User: This nanobody is designed against the ferric uptake regulation protein of Gammaproteobacteria. How does it sit?

Target: MSYSTRQREAILNTLRRADRPLTAQEIRAGANHDSAGIGLATVYRALKTFMARNEVLQVEIPGNPPCYEPADRGHHHHAVCEQCRQVFDLPGCVQGLDALVPHNFRVQRHDITLYGVCAGCDAAAAG

Starting design: DVQLQASGGGSVQAGGSLRLSCVASQNLDPNWAVGWYRQVPGSQRERVALIAIGRINYAGSVEGRFTISRDNAKNSIYLQMNNLKPEDSAVYYCRAALYRPYWGQGTQVTVSS

Expert: With each chain numbered sequentially, the binder's Ala33, Tyr37, Leu50 and Arg95 surround target Asp72, with Arg95 forming a salt bridge. In CDR3, Ala97 rests on target Arg73, while Tyr99 lies against Arg73, His76, Asp89 and Pro91. Binder Asn31 and Leu98 meet target His75, and Asn57 reaches target Asn54. All structures and outcomes here are model predictions, untested by experiment. Each variant is compared with its parent, the best design so far.

User: What does Asn57Gln do in CDR2?

Expert: Predicted affinity decreases. Asn57 hydrogen-bonds to target Asn54, and with glutamine no reliable binding arrangement emerges. The longer amide may fit that bond poorly.

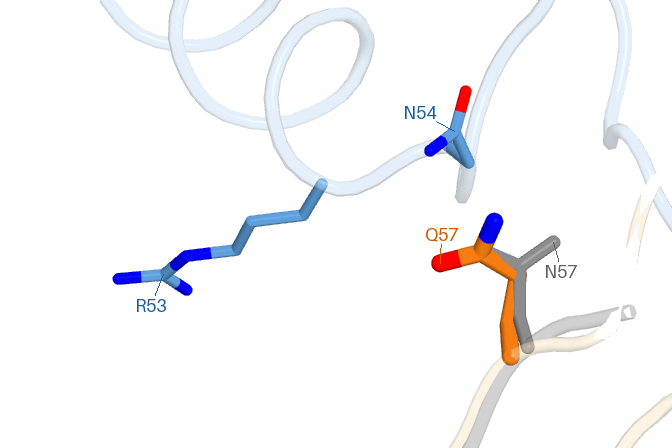
Asn57Gln near target Arg53 and Asn54, with the old side chain gray, the new one orange and target residues blue. Only one of the repeated predictions is pictured each time, with dashes for its possible hydrogen bonds; only those that persist from model to model count as bonds in the text.

User: And Ile53Asn, also in CDR2?

Expert: It brings a large predicted gain and becomes the parent. Isoleucine has no persistent contact, whereas asparagine hydrogen-bonds to target Asn54 and the Ala71 backbone and rests against Leu57. An amide probably satisfies polar groups that a hydrocarbon cannot.

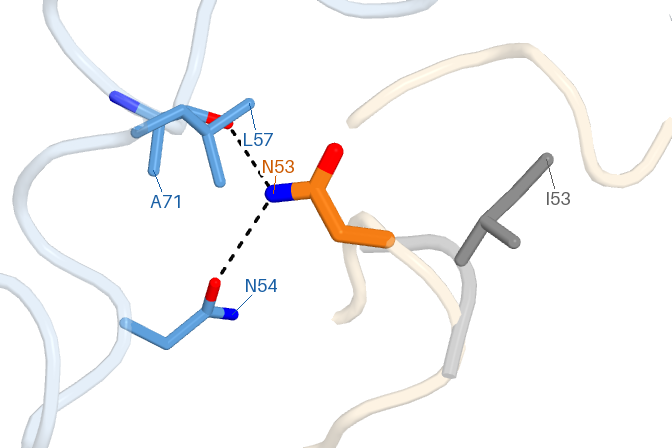
Ile53Asn near target Asn54, Leu57 and Ala71, with the old binder overlaid on the new pose.

User: What about Ala33Val in CDR1?

Expert: The modelled interface deteriorates sharply. Alanine sits against target Asp72, and the valine variant cannot be placed with confidence. There may be no room for a branched side chain.

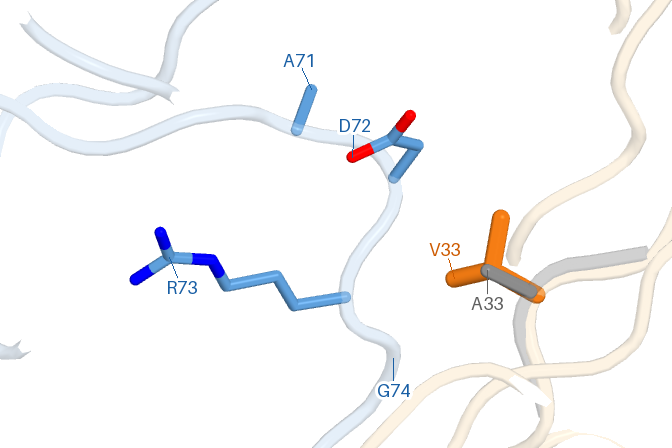
Ala33Val overlaid on the parent's pose, near target Ala71 to Gly74.

User: How does Ala52Ser fare in CDR2?

Expert: It is expected to reduce affinity. Alanine's backbone bonds to target Asn54; serine bonds to the target's Ala71 backbone instead. Binder Asn53 loses both its hydrogen bonds and Asn57 loses its bond to target Asn54, so the new contact seems to cost a network.

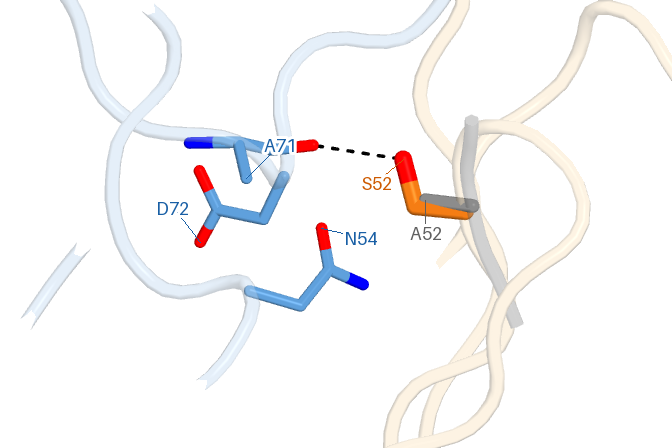
Ala52Ser near target Asn54, Ala71 and Asp72.

User: What happens with Asn31Tyr/Tyr99Phe, in CDR1 and CDR3?

Expert: The pair gives a predicted loss. Tyr31 keeps the contacts with target His75 and also reaches Cys93 and His110. Phe99 keeps its packing but lacks the hydroxyl that bonds to target Asp89. This variant cannot separate their effects.

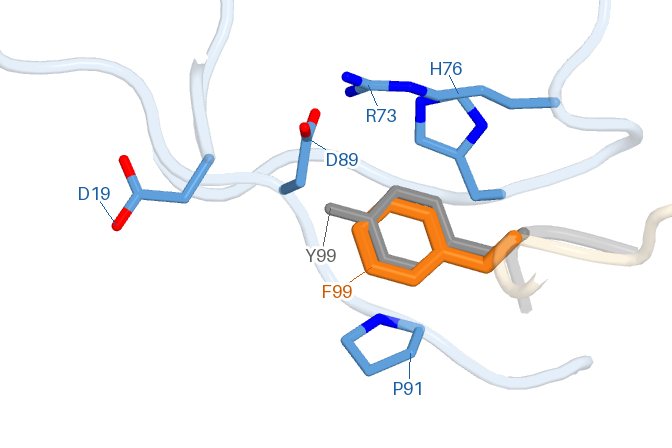
Tyr99Phe, one of the two substitutions, near target Asp19, Arg73, His76, Asp89 and Pro91.

User: And Tyr99Phe alone?

Expert: Predicted affinity decreases. The backbone bond to target Arg73 survives, but packing there and the hydrogen bond to Asp89 disappear. The hydroxyl probably helps seat the ring, and its removal could account for the previous result.

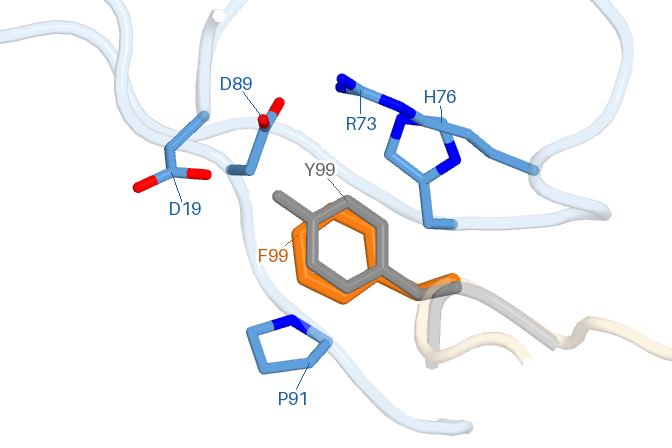
Tyr99Phe near target Asp19, Arg73, His76, Asp89 and Pro91.

User: What does Leu50Tyr do in CDR2?

Expert: The modelled interface improves, making this the parent. Tyrosine lies against target Asp72 as leucine does, and adds a hydrogen bond to the Asn54 backbone, a likely source of the gain. Binder Arg55 also gains a backbone bond to target Asn54, while Arg47 and Asn57 lose their bonds to it. Arg47 now approaches the like-charged target Arg16.

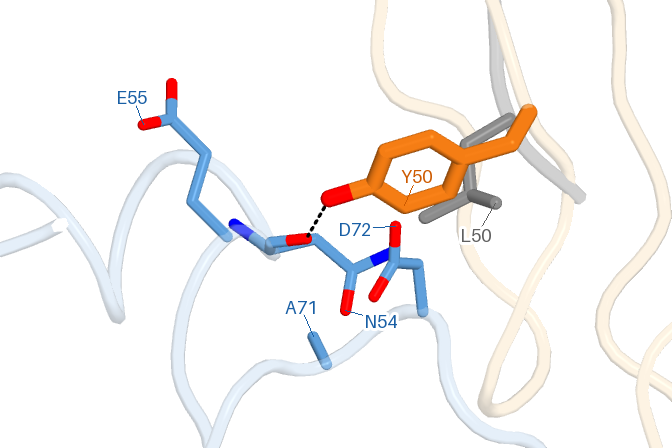
Leu50Tyr near target Asn54, Glu55, Ala71 and Asp72.

User: How about Tyr58Arg/Tyr99Phe?

Expert: Together they are expected to reduce affinity. CDR2 position 58 bonds to target Arg53 through its backbone with either side chain. Phe99 again lacks the bond to target Asp89, so arginine's own effect is unclear.

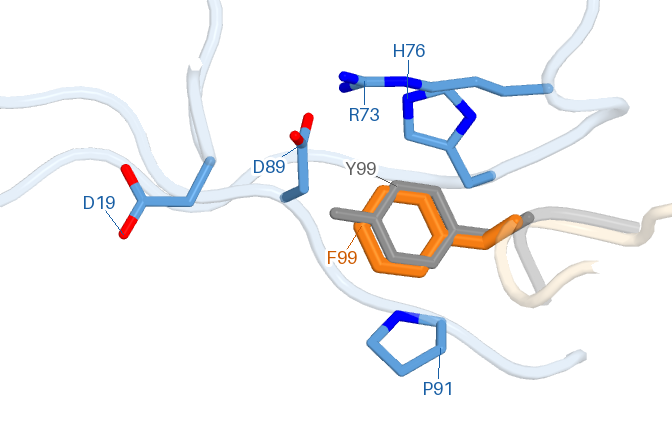
Tyr99Phe, one of the two substitutions, near target Asp19, Arg73, His76, Asp89 and Pro91.

User: And Tyr99Gln?

Expert: The predicted loss is large. Glutamine retains the backbone bond to target Arg73 and touches His76 and Pro91, but gives up the Arg73 packing and all contact with Asp89. Binder Asn53 also loses its bond to target Asn54. Polarity apparently cannot replace the ring's broad surface.

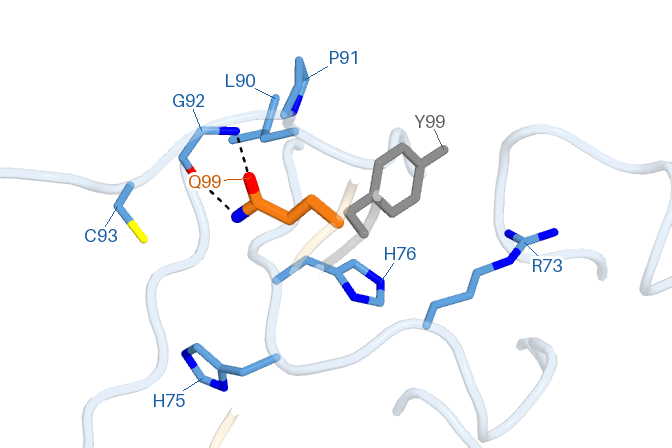
Tyr99Gln near target Arg73, His75, His76 and Leu90 to Cys93.

User: What comes of Asn57Leu?

Expert: Predicted affinity decreases steeply. In this parent, Asn57 bonds to the backbone of target Arg53. Leucine cannot make that bond and may offer nothing in exchange, though with no dependable model of the complex the cause is uncertain.

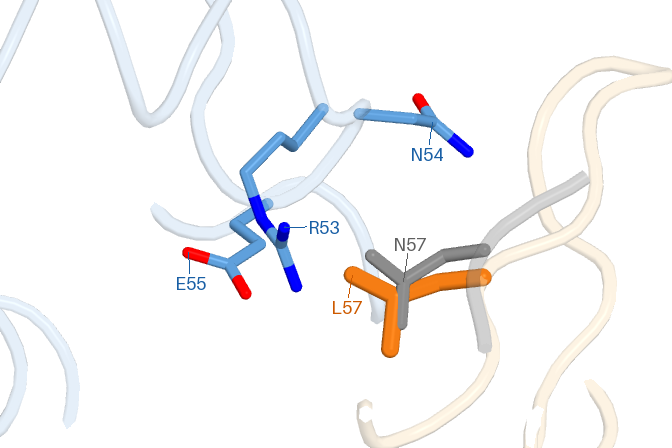
Asn57Leu near target Arg53, Asn54 and Glu55.

User: What about Ala97Pro in CDR3?

Expert: The modelled interface deteriorates badly. Alanine rests on target Arg73, while the proline variant finds no convincing fit. Proline restricts the backbone and removes its amide hydrogen, which may distort the loop.

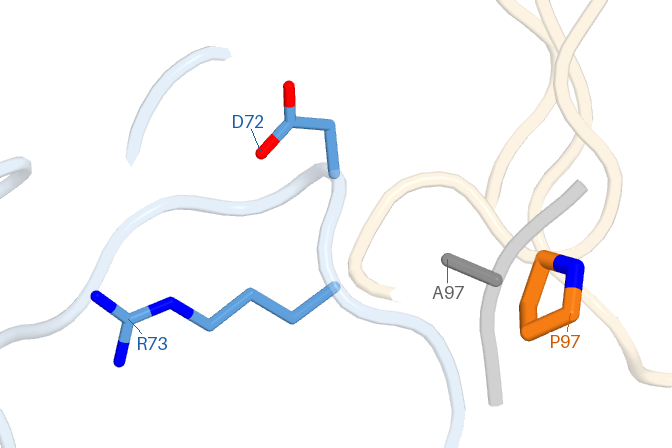
Ala97Pro overlaid on the parent's pose, near target Asp72 and Arg73.

User: How does Ile56Tyr/Asn57Phe fare in CDR2?

Expert: The pair is expected to enhance affinity and is carried forward. Ile56 grazes target Asn54, and Tyr56 only brushes Arg53 and Asn54. Phe57 trades the bond to the target's Arg53 backbone for packing against Glu55, which also gains a salt bridge from binder Arg47. A flat ring may offer packing that glutamine and leucine cannot, but neither substitution can be credited alone.

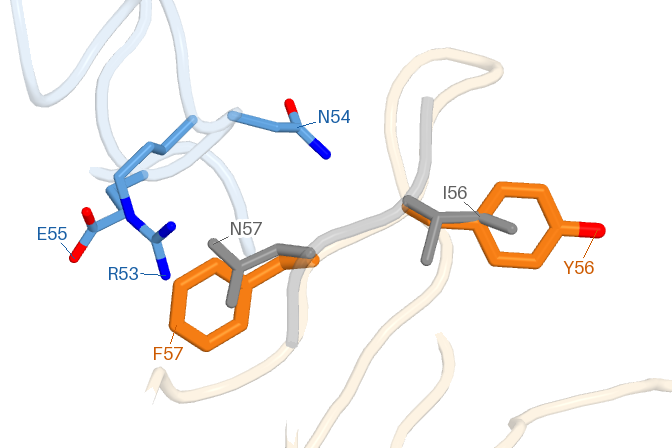
Ile56Tyr/Asn57Phe near target Arg53, Asn54 and Glu55.

User: And Tyr99Arg?

Expert: Predicted affinity decreases greatly. Of tyrosine's contacts with target Arg73, His76, Asp89 and Pro91, arginine keeps only Pro91. The binder seems to shift: Ala33 moves from target Asp72 to Arg73, and Ala52 and Asn53 lose their bonds to target Asn54. New contacts with the target's Arg73 backbone and Gly74 fail to compensate. A flexible cation probably sits poorly beside target Arg73.

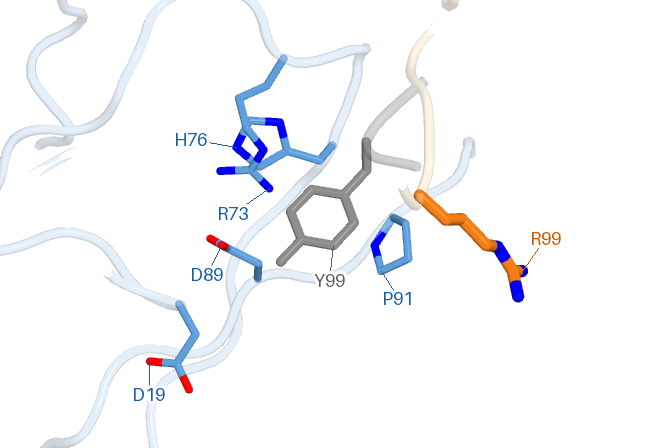
Tyr99Arg near target Asp19, Arg73, His76, Asp89 and Pro91.

User: What does Leu98Ile do in CDR3?

Expert: Predicted affinity is essentially unchanged, so the parent stays. Both isomers lie against target His75, suggesting that either hydrophobic shape serves.

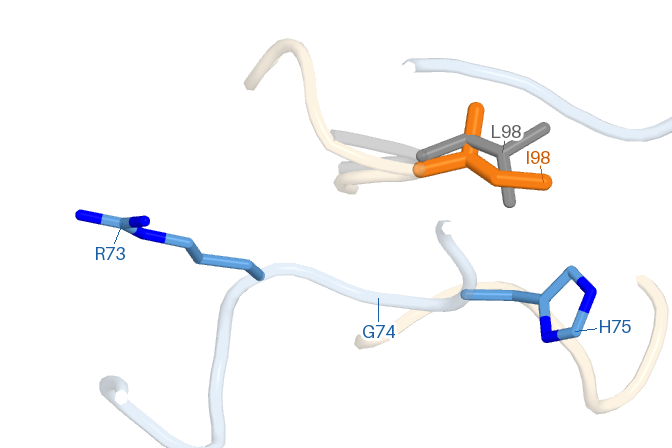
Leu98Ile near target Arg73, Gly74 and His75.

User: And Tyr56Trp?

Expert: The modelled interface holds steady, and the parent keeps tyrosine. Either ring only skims target Arg53 and Asn54, so the extra bulk probably has little to engage.

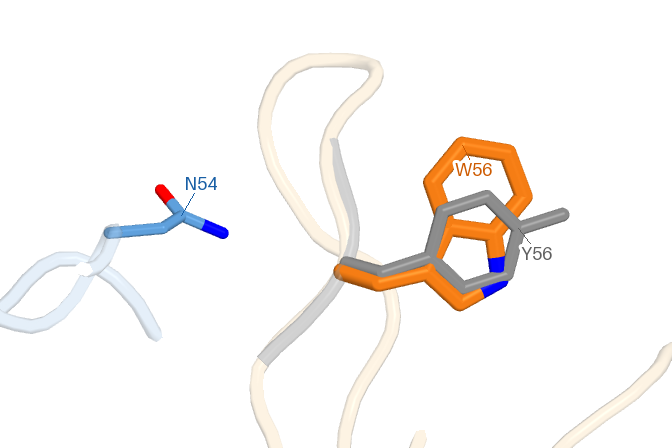
Tyr56Trp near target Asn54.

User: What happens with Tyr50Lys?

Expert: There is a large predicted loss. Tyrosine bridges target Asp72 and the Asn54 backbone, whereas lysine yields no trustworthy complex. Despite the nearby acid, bulky uncharged packing seems more useful here than positive charge.

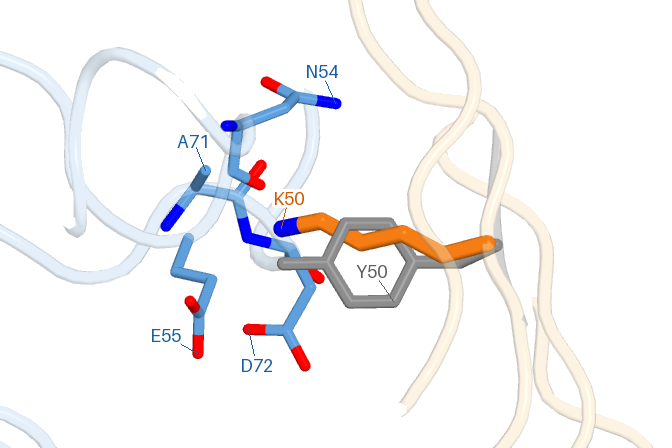
Tyr50Lys overlaid on the parent's pose, near target Asn54, Glu55, Ala71 and Asp72.

User: How about Ala33Gln?

Expert: It is expected to reduce affinity severely. Alanine's fit against target Asp72 gives way to an uncertain placement of the binder. Polar glutamine and nonpolar valine fare alike, pointing to size as the limit.

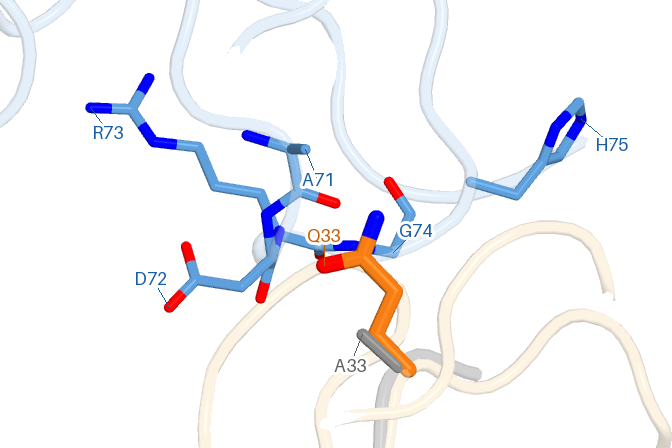
Ala33Gln overlaid on the parent's pose, near target Ala71 to His75.

User: And Asn31Gly/Leu98Ile?

Expert: Predicted affinity stays about level, and the parent is retained. Gly31 loses the packing on target His75 but preserves the backbone bond, while Ile98 touches His75 as leucine does. The Asn31 side chain appears dispensable.

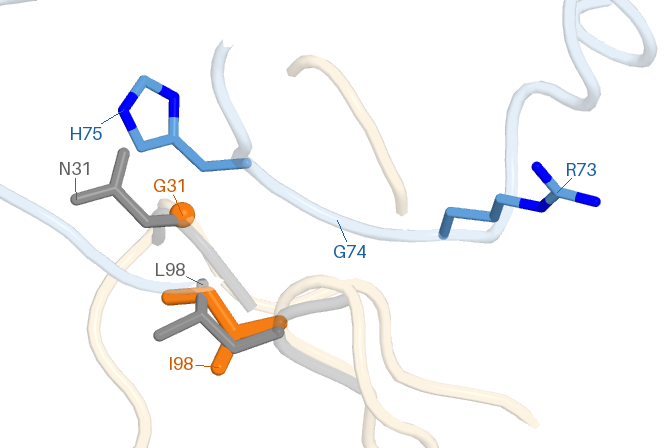
Asn31Gly/Leu98Ile near target Arg73, Gly74 and His75.

User: Which design is best overall?

Expert: The one carrying Leu50Tyr/Ile53Asn/Ile56Tyr/Asn57Phe. It shows a large predicted gain over the start, with moderate confidence in the modelled interface.

Final design: DVQLQASGGGSVQAGGSLRLSCVASQNLDPNWAVGWYRQVPGSQRERVAYIANGRYFYAGSVEGRFTISRDNAKNSIYLQMNNLKPEDSAVYYCRAALYRPYWGQGTQVTVSS

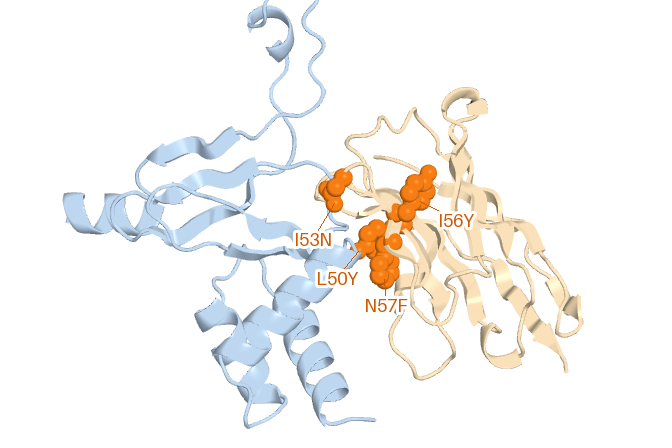
The final complex, with the target pale blue, the binder pale orange and side chains that differ from the start as orange spheres.

User: What does this target want from a binder?

Expert: The predictions favor enclosing target Asp72 with a tiny residue at binder position 33, a hydrogen bond from Tyr37, a salt bridge from Arg95 and a tyrosine at 50 that also reaches the target's Asn54 backbone.

Around target Asn54, they favor the hydrogen-bond network of binder Ala52, Asn53 and Arg55. Phe57, paired with Tyr56, suits target Glu55, alongside the salt bridge from binder Arg47.

At binder position 99 they favor tyrosine, whose ring spans target Arg73, His76, Asp89 and Pro91, although its hydrogen bond to Asp89 is absent from the final model. Positions 31, 56 and 98 tolerate some variation.

They argue against enlarging binder Ala33, against lysine at 50, serine at 52, glutamine or leucine at 57 and proline at 97, and against replacing Tyr99, especially with a side chain lacking an aromatic ring.